The target was a helix-turn-helix transcriptional regulator.

Target sequence: MQHRNLRAEMAREGITMVDLANFLNVRYATVNEKVNGKYRFYYDEALKIKNRFFPNQSLEYLFANDDSQSNTKESESHDYSAVR

Starting nanobody, numbered sequentially like the target: QVQLQESGGGLVQAGGSLRLSCTTSGRSLAVLTMSWFRQAPGEEREFVGAINLVTDTTDYADSVKGRFTISRDNAKNTFYLQMNSLKTEDTAVYYCAAARLYDTRRPEDYQYWGQGTQVTVSS

A model of the two together, with the target as the first chain:
């Protein structure tokens, strides 16, 4: 589960993925894939989520990404636009 | 869970003013729109006005534009309808409502409703 801290804070506050989708004006499937780490949040999306729903939590904490790199071995140059 | 409670209804003479209040309780960060609706006997609920809780922009039905103003006091968790220049046609039960969607006039898009408060405008 890619964004464990985000999911935990959503659960604590009663914020669903549907709520995020409505707030960001995107499809539910898109939000689900981003929360589960298949696709990245854009910085502006992450900032909107933090400022609206979790103002007392840092972006680093909320969007920590510790699960998605488990199967990737990168010994070469990386595409920095696709961080993590 | 969001709960809504209206107050401030009553009897008022045509041309008069009245302010309705809607107090919210419970968590409402996912609510994006707050609205007032009204319903006269035998009629369907009619949209009166709304506020977008992210942008603070307001939207009003044509029949009330220029006479009614929506405002809110976040410190008191209270949402207001200031009604001026009241007409007998404004007689109805007024409901406040909350939606987890942006900018909607459709009653079916509102998940949370108050009990209603009666406004009666006499000539």
């Amino acid at each position: 589960m890619q964004h464990r801290n985000l999911r935990a804070e959503m659960a604590r506050e009663g914020i669903t993925m549907v709520d995020l989708a409505n707030f960001l004006n995107v499809r539910y499937a898109t939000v689900n894939e981003k929360v589960n780490g298949k696709y990245r949040f854009y910085y502006d999306e992450a900032l909107k989520i933090k400022n609206r729903f979790f103002p007392n939590q840092s972006l680093e904490y909320l969007f920590a990404n510790d699960d998605s790199q488990s199967n990737t071995k990168e010994s070469e140059s990386h595409d920095y636009s696709a961080v993590r | 869970q969001v709960q809504l409670q209206e107050s401030g209804g009553g009897l008022v003479q045509a041309g008069g003013s009245l302010r309705l209040s809607c107090t919210t309780s419970g968590r409402s960060l996912a609510v994006l729109t707050m609205s007032w609706f009204r319903q006269a006997p035998g009629e369907e609920r009619e949209f009166v006005g709304a506020i977008n809780l992210v942008t603070d922009t307001t939207d009003y039905a044509d029949s009330v534009k220029g006479r009614f103003t929506i405002s809110r006091d976040n410190a008191k968790n209270t949402f207001y309808l200031q009604m001026n220049s009241l007409k007998t046609e404004d007689t109805a039960v007024y409901y406040c409502a909350a939606a987890r969607l942006y900018d909607t006039r459709r009653p079916e898009d509102y998940q949370y409703w108050g009990q209603g408060t009666q406004v009666t405008v006499s000539s």

Every structure and binding outcome described here was computed, not measured.

## Variant 1: position 29

Once the binder's leucine 29 was changed to isoleucine, the predicted interaction was undermined. Leu29, in CDR1, had rested against target Phe53 and hydrogen-bonded through its backbone to target Arg52. The variant had no reliable pose, perhaps because branching nearer the backbone disturbed this fit.

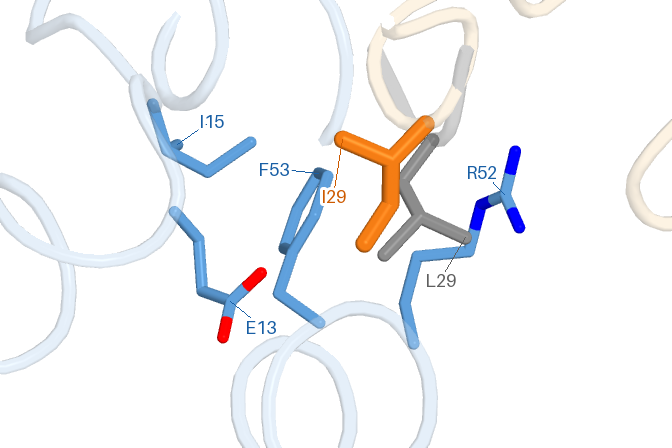
Leucine 29 to isoleucine, with the old side chain gray, the new one orange, and target Glu13, Ile15, Arg52 and Phe53 blue. The close-ups each come from a single predicted structure, whose polar contacts are dashed; only those that persist from model to model count as bonds in the text.

## Variant 2: position 32

Per the model, leucine 32 to valine greatly impaired recognition. This CDR1 leucine had lain against target Asn22 and Phe23. With valine, plausibly too short to reach them, the binder could not be placed confidently.

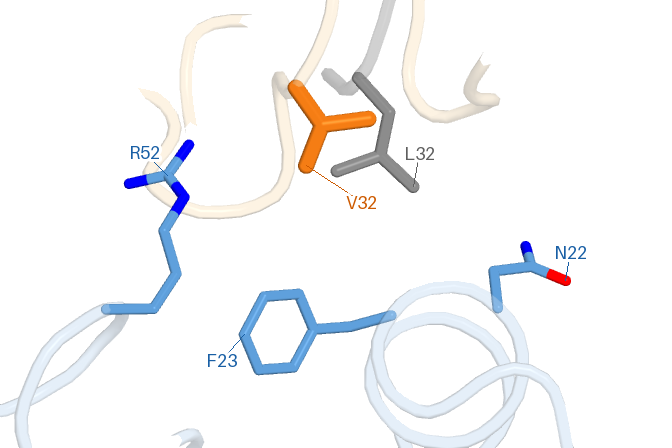
Leucine 32 to valine, beside target Asn22, Phe23 and Arg52.

## Variant 3: position 32

The effect of leucine 32 to glutamine was a far weaker predicted interaction. No dependable pose remained. Glutamine has the reach that valine lacks but is polar, so target Phe23 seemed to call for hydrophobic character as well as length.

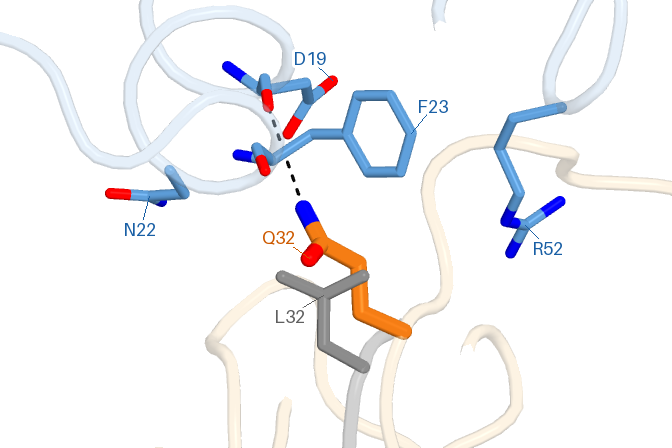
Leucine 32 to glutamine, with target Asp19, Asn22, Phe23 and Arg52.

## Variant 4: position 28

Serine 28 to threonine pushed predicted binding essentially nowhere. The CDR1 serine had made no lasting contact, and threonine only grazed target Arg52. The starting design remained the current lead.

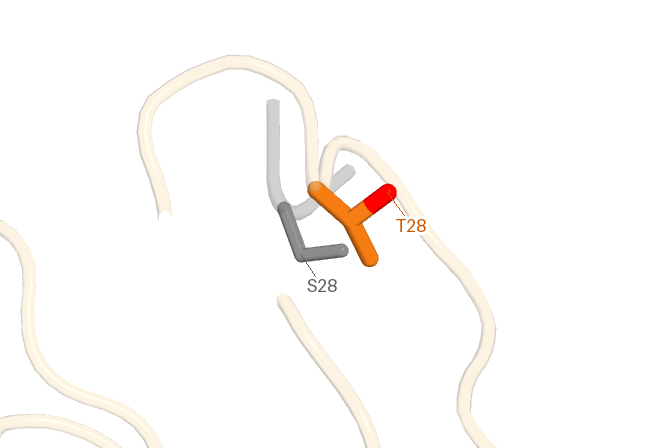
Serine 28 to threonine, with no target residue near enough to show.

## Variant 5: positions 27, 32, 100 and 102

Once arginine 27 to histidine, leucine 32 to serine, arginine 100 to lysine and tyrosine 102 to valine were combined, the modelled interaction was severely undermined. Binder Arg27 (CDR1) and Arg100 (CDR3) had formed salt bridges with target Glu13 and Asp19, respectively, while Leu32 and Tyr102 (CDR3) had leaned on target Phe23. No credible pose emerged, and no single swap could be blamed.

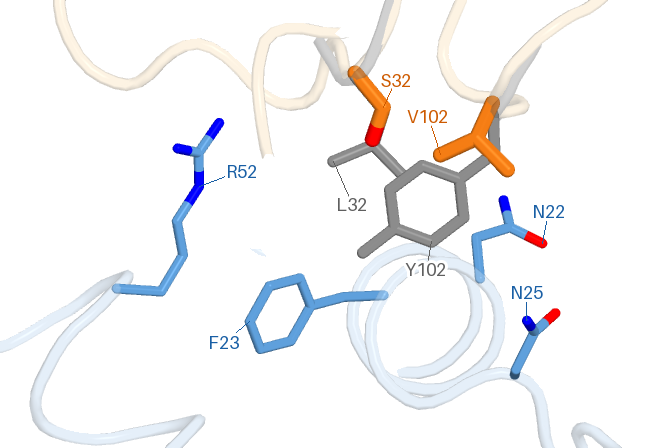
Leucine 32 to serine and tyrosine 102 to valine, overlaid on the earlier pose near target Asn22, Phe23, Asn25 and Arg52.

## Variant 6: position 31

According to the model, valine 31 to asparagine probably impaired recognition. Val31, in CDR1, had bonded to target Arg52 through its backbone. Asparagine could in principle do likewise, so the variant's uncertain placement may have reflected a change in loop shape.

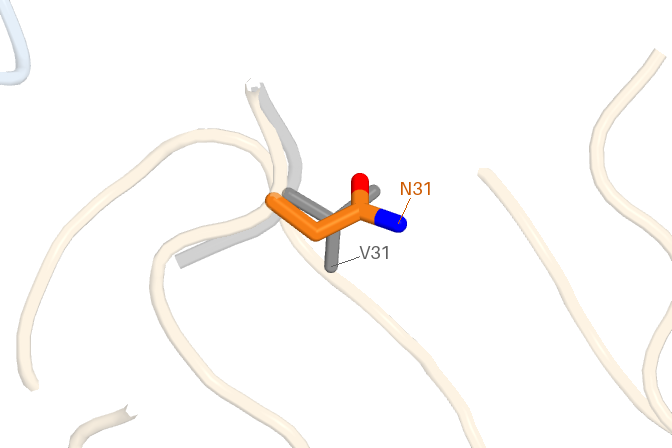
Valine 31 to asparagine, with no target residue within drawing range.

## Variant 7: positions 27, 32, 53 and 100

The joint effect of arginine 27 to asparagine, leucine 32 to tyrosine, leucine 53 to methionine and arginine 100 to lysine was a much weaker predicted interaction. The binder gave up both salt-bridging arginines and the leucine beside target Phe23, and found no convincing pose. Leu53, in CDR2, had merely brushed target Arg52.

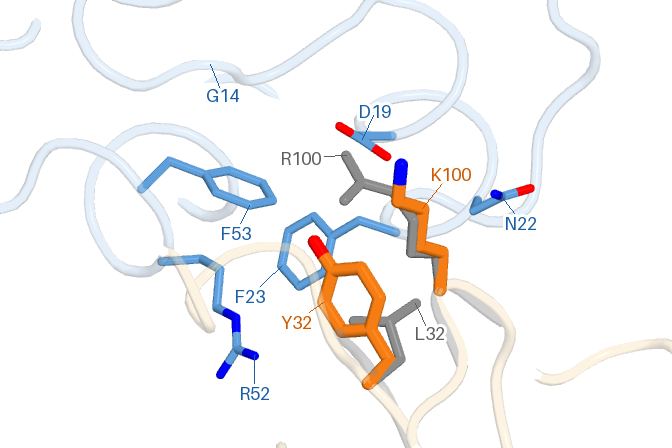
Leucine 32 to tyrosine and arginine 100 to lysine, superimposed on the earlier pose near target Asp19, Asn22 and Phe23.

## Variant 8: position 102

Tyrosine 102 to glutamine pushed predicted binding upward. The tyrosine had packed against target Phe23 and hydrogen-bonded to its backbone. Glutamine gave up the packing but bonded to the backbones of both target Asn22 and Phe23, suggesting that a flexible amide suited this polar edge better than a ring. This variant became the current lead.

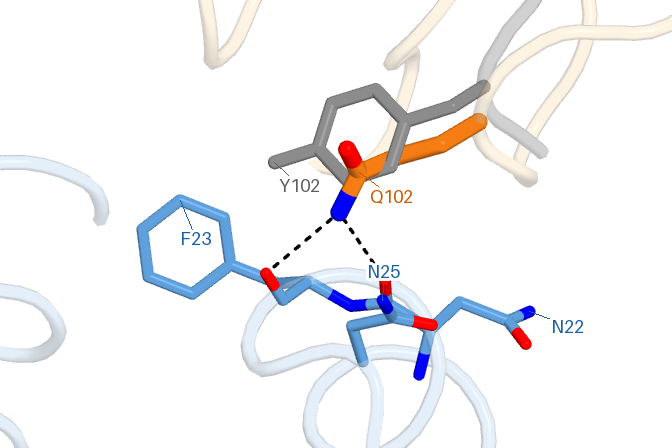
Tyrosine 102 to glutamine, beside target Asn22, Phe23 and Asn25.

## Variant 9: position 101

Once leucine 101 was changed to isoleucine, the predicted interaction stayed much as in the current lead. Either isomer rested on target Asn22, so this CDR3 site appeared tolerant of altered branching. Leucine was kept.

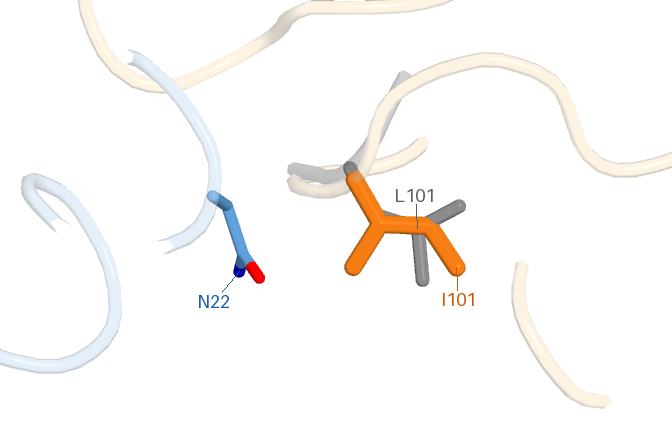
Leucine 101 to isoleucine, next to target Asn22.

## Variant 10: positions 30, 32, 53 and 100

Per the model, alanine 30 to leucine, leucine 32 to isoleucine, leucine 53 to methionine and arginine 100 to tyrosine together greatly impaired recognition. Binder Ala30 (CDR1) had sat against target Asp19, the salt-bridge partner of Arg100. Added bulk and lost charge there may have contributed to the lack of a reliable pose, as may the reshaping of position 32.

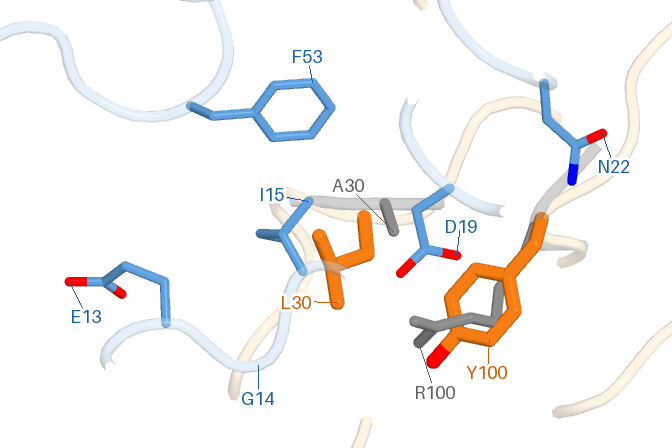
Alanine 30 to leucine and arginine 100 to tyrosine, laid over the earlier pose near target Gly14, Ile15, Asp19 and Asn22.

## Variant 11: position 28

Serine 28 to threonine, now alongside Gln102, strengthened the predicted interaction. Neither serine nor threonine touched the target consistently, but binder Arg27 gained a hydrogen bond to the backbone of target Arg12. The benefit may have been indirect and dependent on context, since the same swap had earlier been neutral. Thr28 joined the current lead.

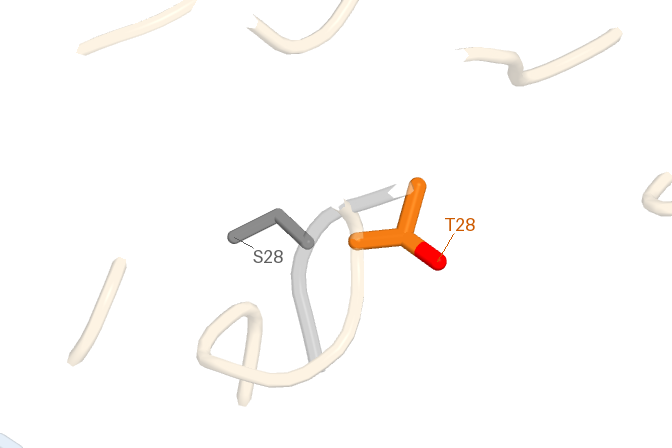
Serine 28 to threonine, with no target residue close enough to appear.

## Variant 12: positions 27, 54, 100 and 101

Together, arginine 27 to leucine, valine 54 to alanine, arginine 100 to lysine and leucine 101 to glycine pushed predicted binding sharply downward. In the current lead, Arg27 bonded to the target backbone at Arg12 and Glu13, and Arg100 engaged target Gly14, Asp19 and Asn22. Val54 (CDR2) and Leu101 lay against target Phe23 and Asn22, respectively. With polar and packing groups altered at once, the pose was uncertain and the causes inseparable.

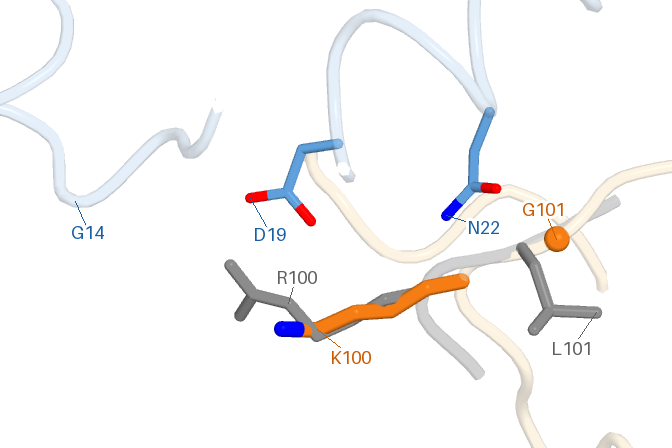
Arginine 100 to lysine and leucine 101 to glycine, with target Gly14, Asp19 and Asn22.

## Variant 13: positions 27, 30, 32 and 100

Once arginine 27 to tyrosine, alanine 30 to tryptophan, leucine 32 to isoleucine and arginine 100 to asparagine were introduced, the computed interaction was badly undermined. No trustworthy pose remained. Tryptophan may have crowded target Asp19, but losing the arginines' hydrogen bonds or Leu32's packing could equally have mattered.

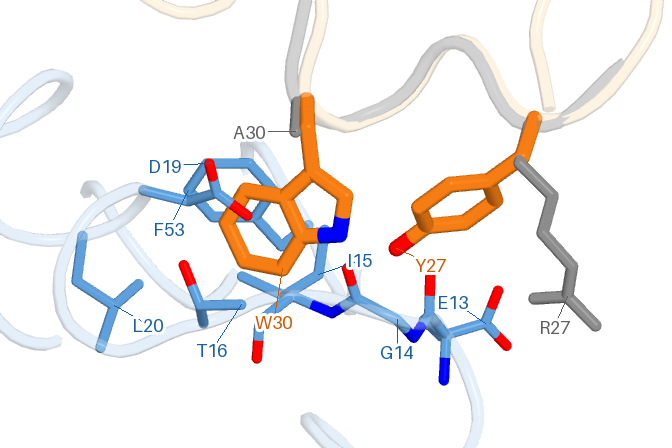
Arginine 27 to tyrosine and alanine 30 to tryptophan, overlaid on the earlier pose near target Glu13, Ile15, Asp19 and Phe53.

## Variant 14: position 54

In the model, valine 54 to glycine severely impaired recognition. The swap removed a side chain that had pressed on target Phe23, and the binder could no longer be placed reliably. Lost hydrophobic contact and a looser CDR2 were both plausible causes.

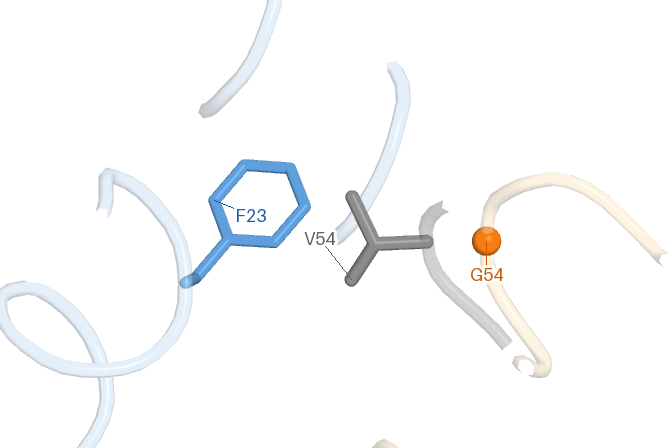
Valine 54 to glycine, beside target Phe23.

## Variant 15: position 100

The consequence of arginine 100 to tyrosine was a far weaker predicted interaction. Tyrosine kept the main-chain hydrogen bond to target Asn22 but lost the salt bridge with target Asp19 and the bond to the Gly14 backbone. Binder Arg27 also let go of target Arg12. These losses pointed to the value of the charged, hydrogen-donating tip of Arg100.

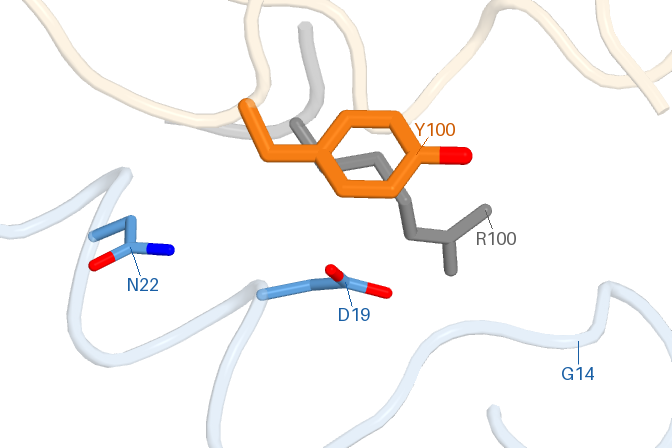
Arginine 100 to tyrosine, with target Gly14, Asp19 and Asn22.

## Variant 16: positions 29, 53, 106 and 107

In combination, leucine 29 to arginine, leucine 53 to aspartate, arginine 106 to aspartate and proline 107 to threonine pushed predicted binding upward. In the current lead, Leu29 had touched target Glu13 and Phe53. The longer arginine lay along target Phe53 and Pro55 and bonded through its backbone to target Arg52. Binder Asp53 formed a salt bridge with that same Arg52, where leucine had held no steady contact.

CDR3 positions 106 and 107 made no lasting contact before or after, and binder Arg27 lost its bond to target Arg12. The new charge pair and packing were likely contributors, though neither was isolated. All four swaps were carried forward.

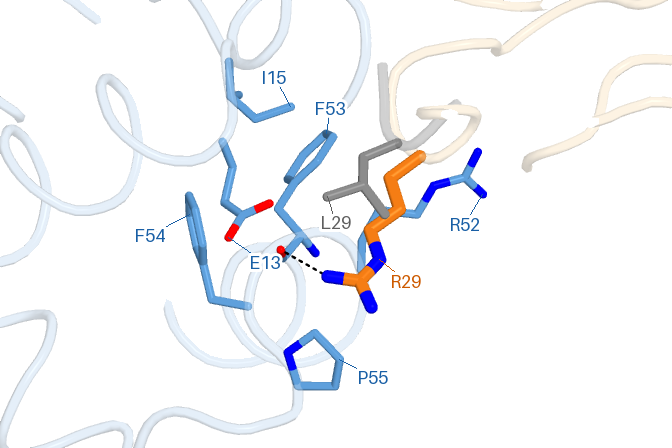
Leucine 29 to arginine, near target Glu13, Arg52, Phe53 and Pro55.

## Variant 17: positions 29, 53, 55 and 102

Once arginine 29 to serine, aspartate 53 to leucine, threonine 55 to aspartate and glutamine 102 to arginine were made, the predicted interaction was greatly undermined. Ser29 still met target Arg52 and Phe53 but no longer reached Pro55, and Leu53 offered target Arg52 a backbone hydrogen bond in place of the salt bridge. Binder Leu101 also came away from target Asn22.

Arg102 preserved glutamine's hydrogen bonds, CDR2 position 55 remained without a steady partner, and binder Arg27 regained target Arg12. The lost salt bridge and packing were therefore the likelier causes, in unknown shares.

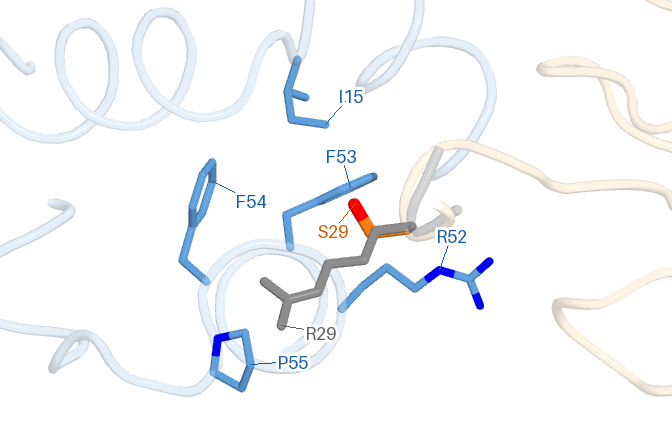
Arginine 29 to serine, near target Ile15, Arg52, Phe53 and Pro55.

## The resulting design

Variant 16 was the best overall, with far better predicted binding than the start and an interface modelled with moderate confidence. It carried Thr28, Arg29, Asp53, Gln102, Asp106 and Thr107.

Final sequence: QVQLQESGGGLVQAGGSLRLSCTTSGRTRAVLTMSWFRQAPGEEREFVGAINDVTDTTDYADSVKGRFTISRDNAKNTFYLQMNSLKTEDTAVYYCAAARLQDTRDTEDYQYWGQGTQVTVSS

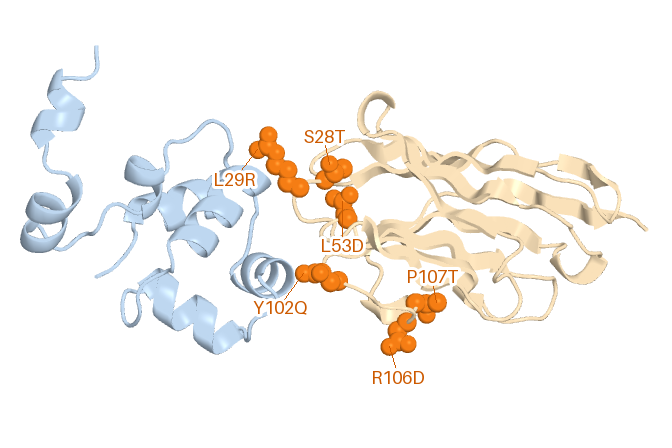
The final complex, with the target pale blue, the binder pale orange, and side chains that differ from the start as orange spheres.

The predictions favored a binder that met target Asn22 and Phe23 with aliphatic side chains: leucine at 32, valine at 54, and leucine or isoleucine at 101. Beside these, glutamine at 102 suited the target's backbone. Complementary charges were preferred too, with Arg100 facing target Asp19 and, on evidence from combined swaps only, Asp53 facing target Arg52. In CDR1, the favored arrangement had Arg27 bonding to target Glu13, threonine at 28, a small Ala30, and a long Arg29 reaching target Phe53 and Pro55.

The predictions argued against a shorter or polar residue at binder position 32, glycine at 54, tyrosine at 100, isoleucine at 29 and asparagine at 31. Replacing Arg27, enlarging Ala30 and placing lysine at 100 were tried only in groups of swaps that fared poorly, so their individual costs remained unknown.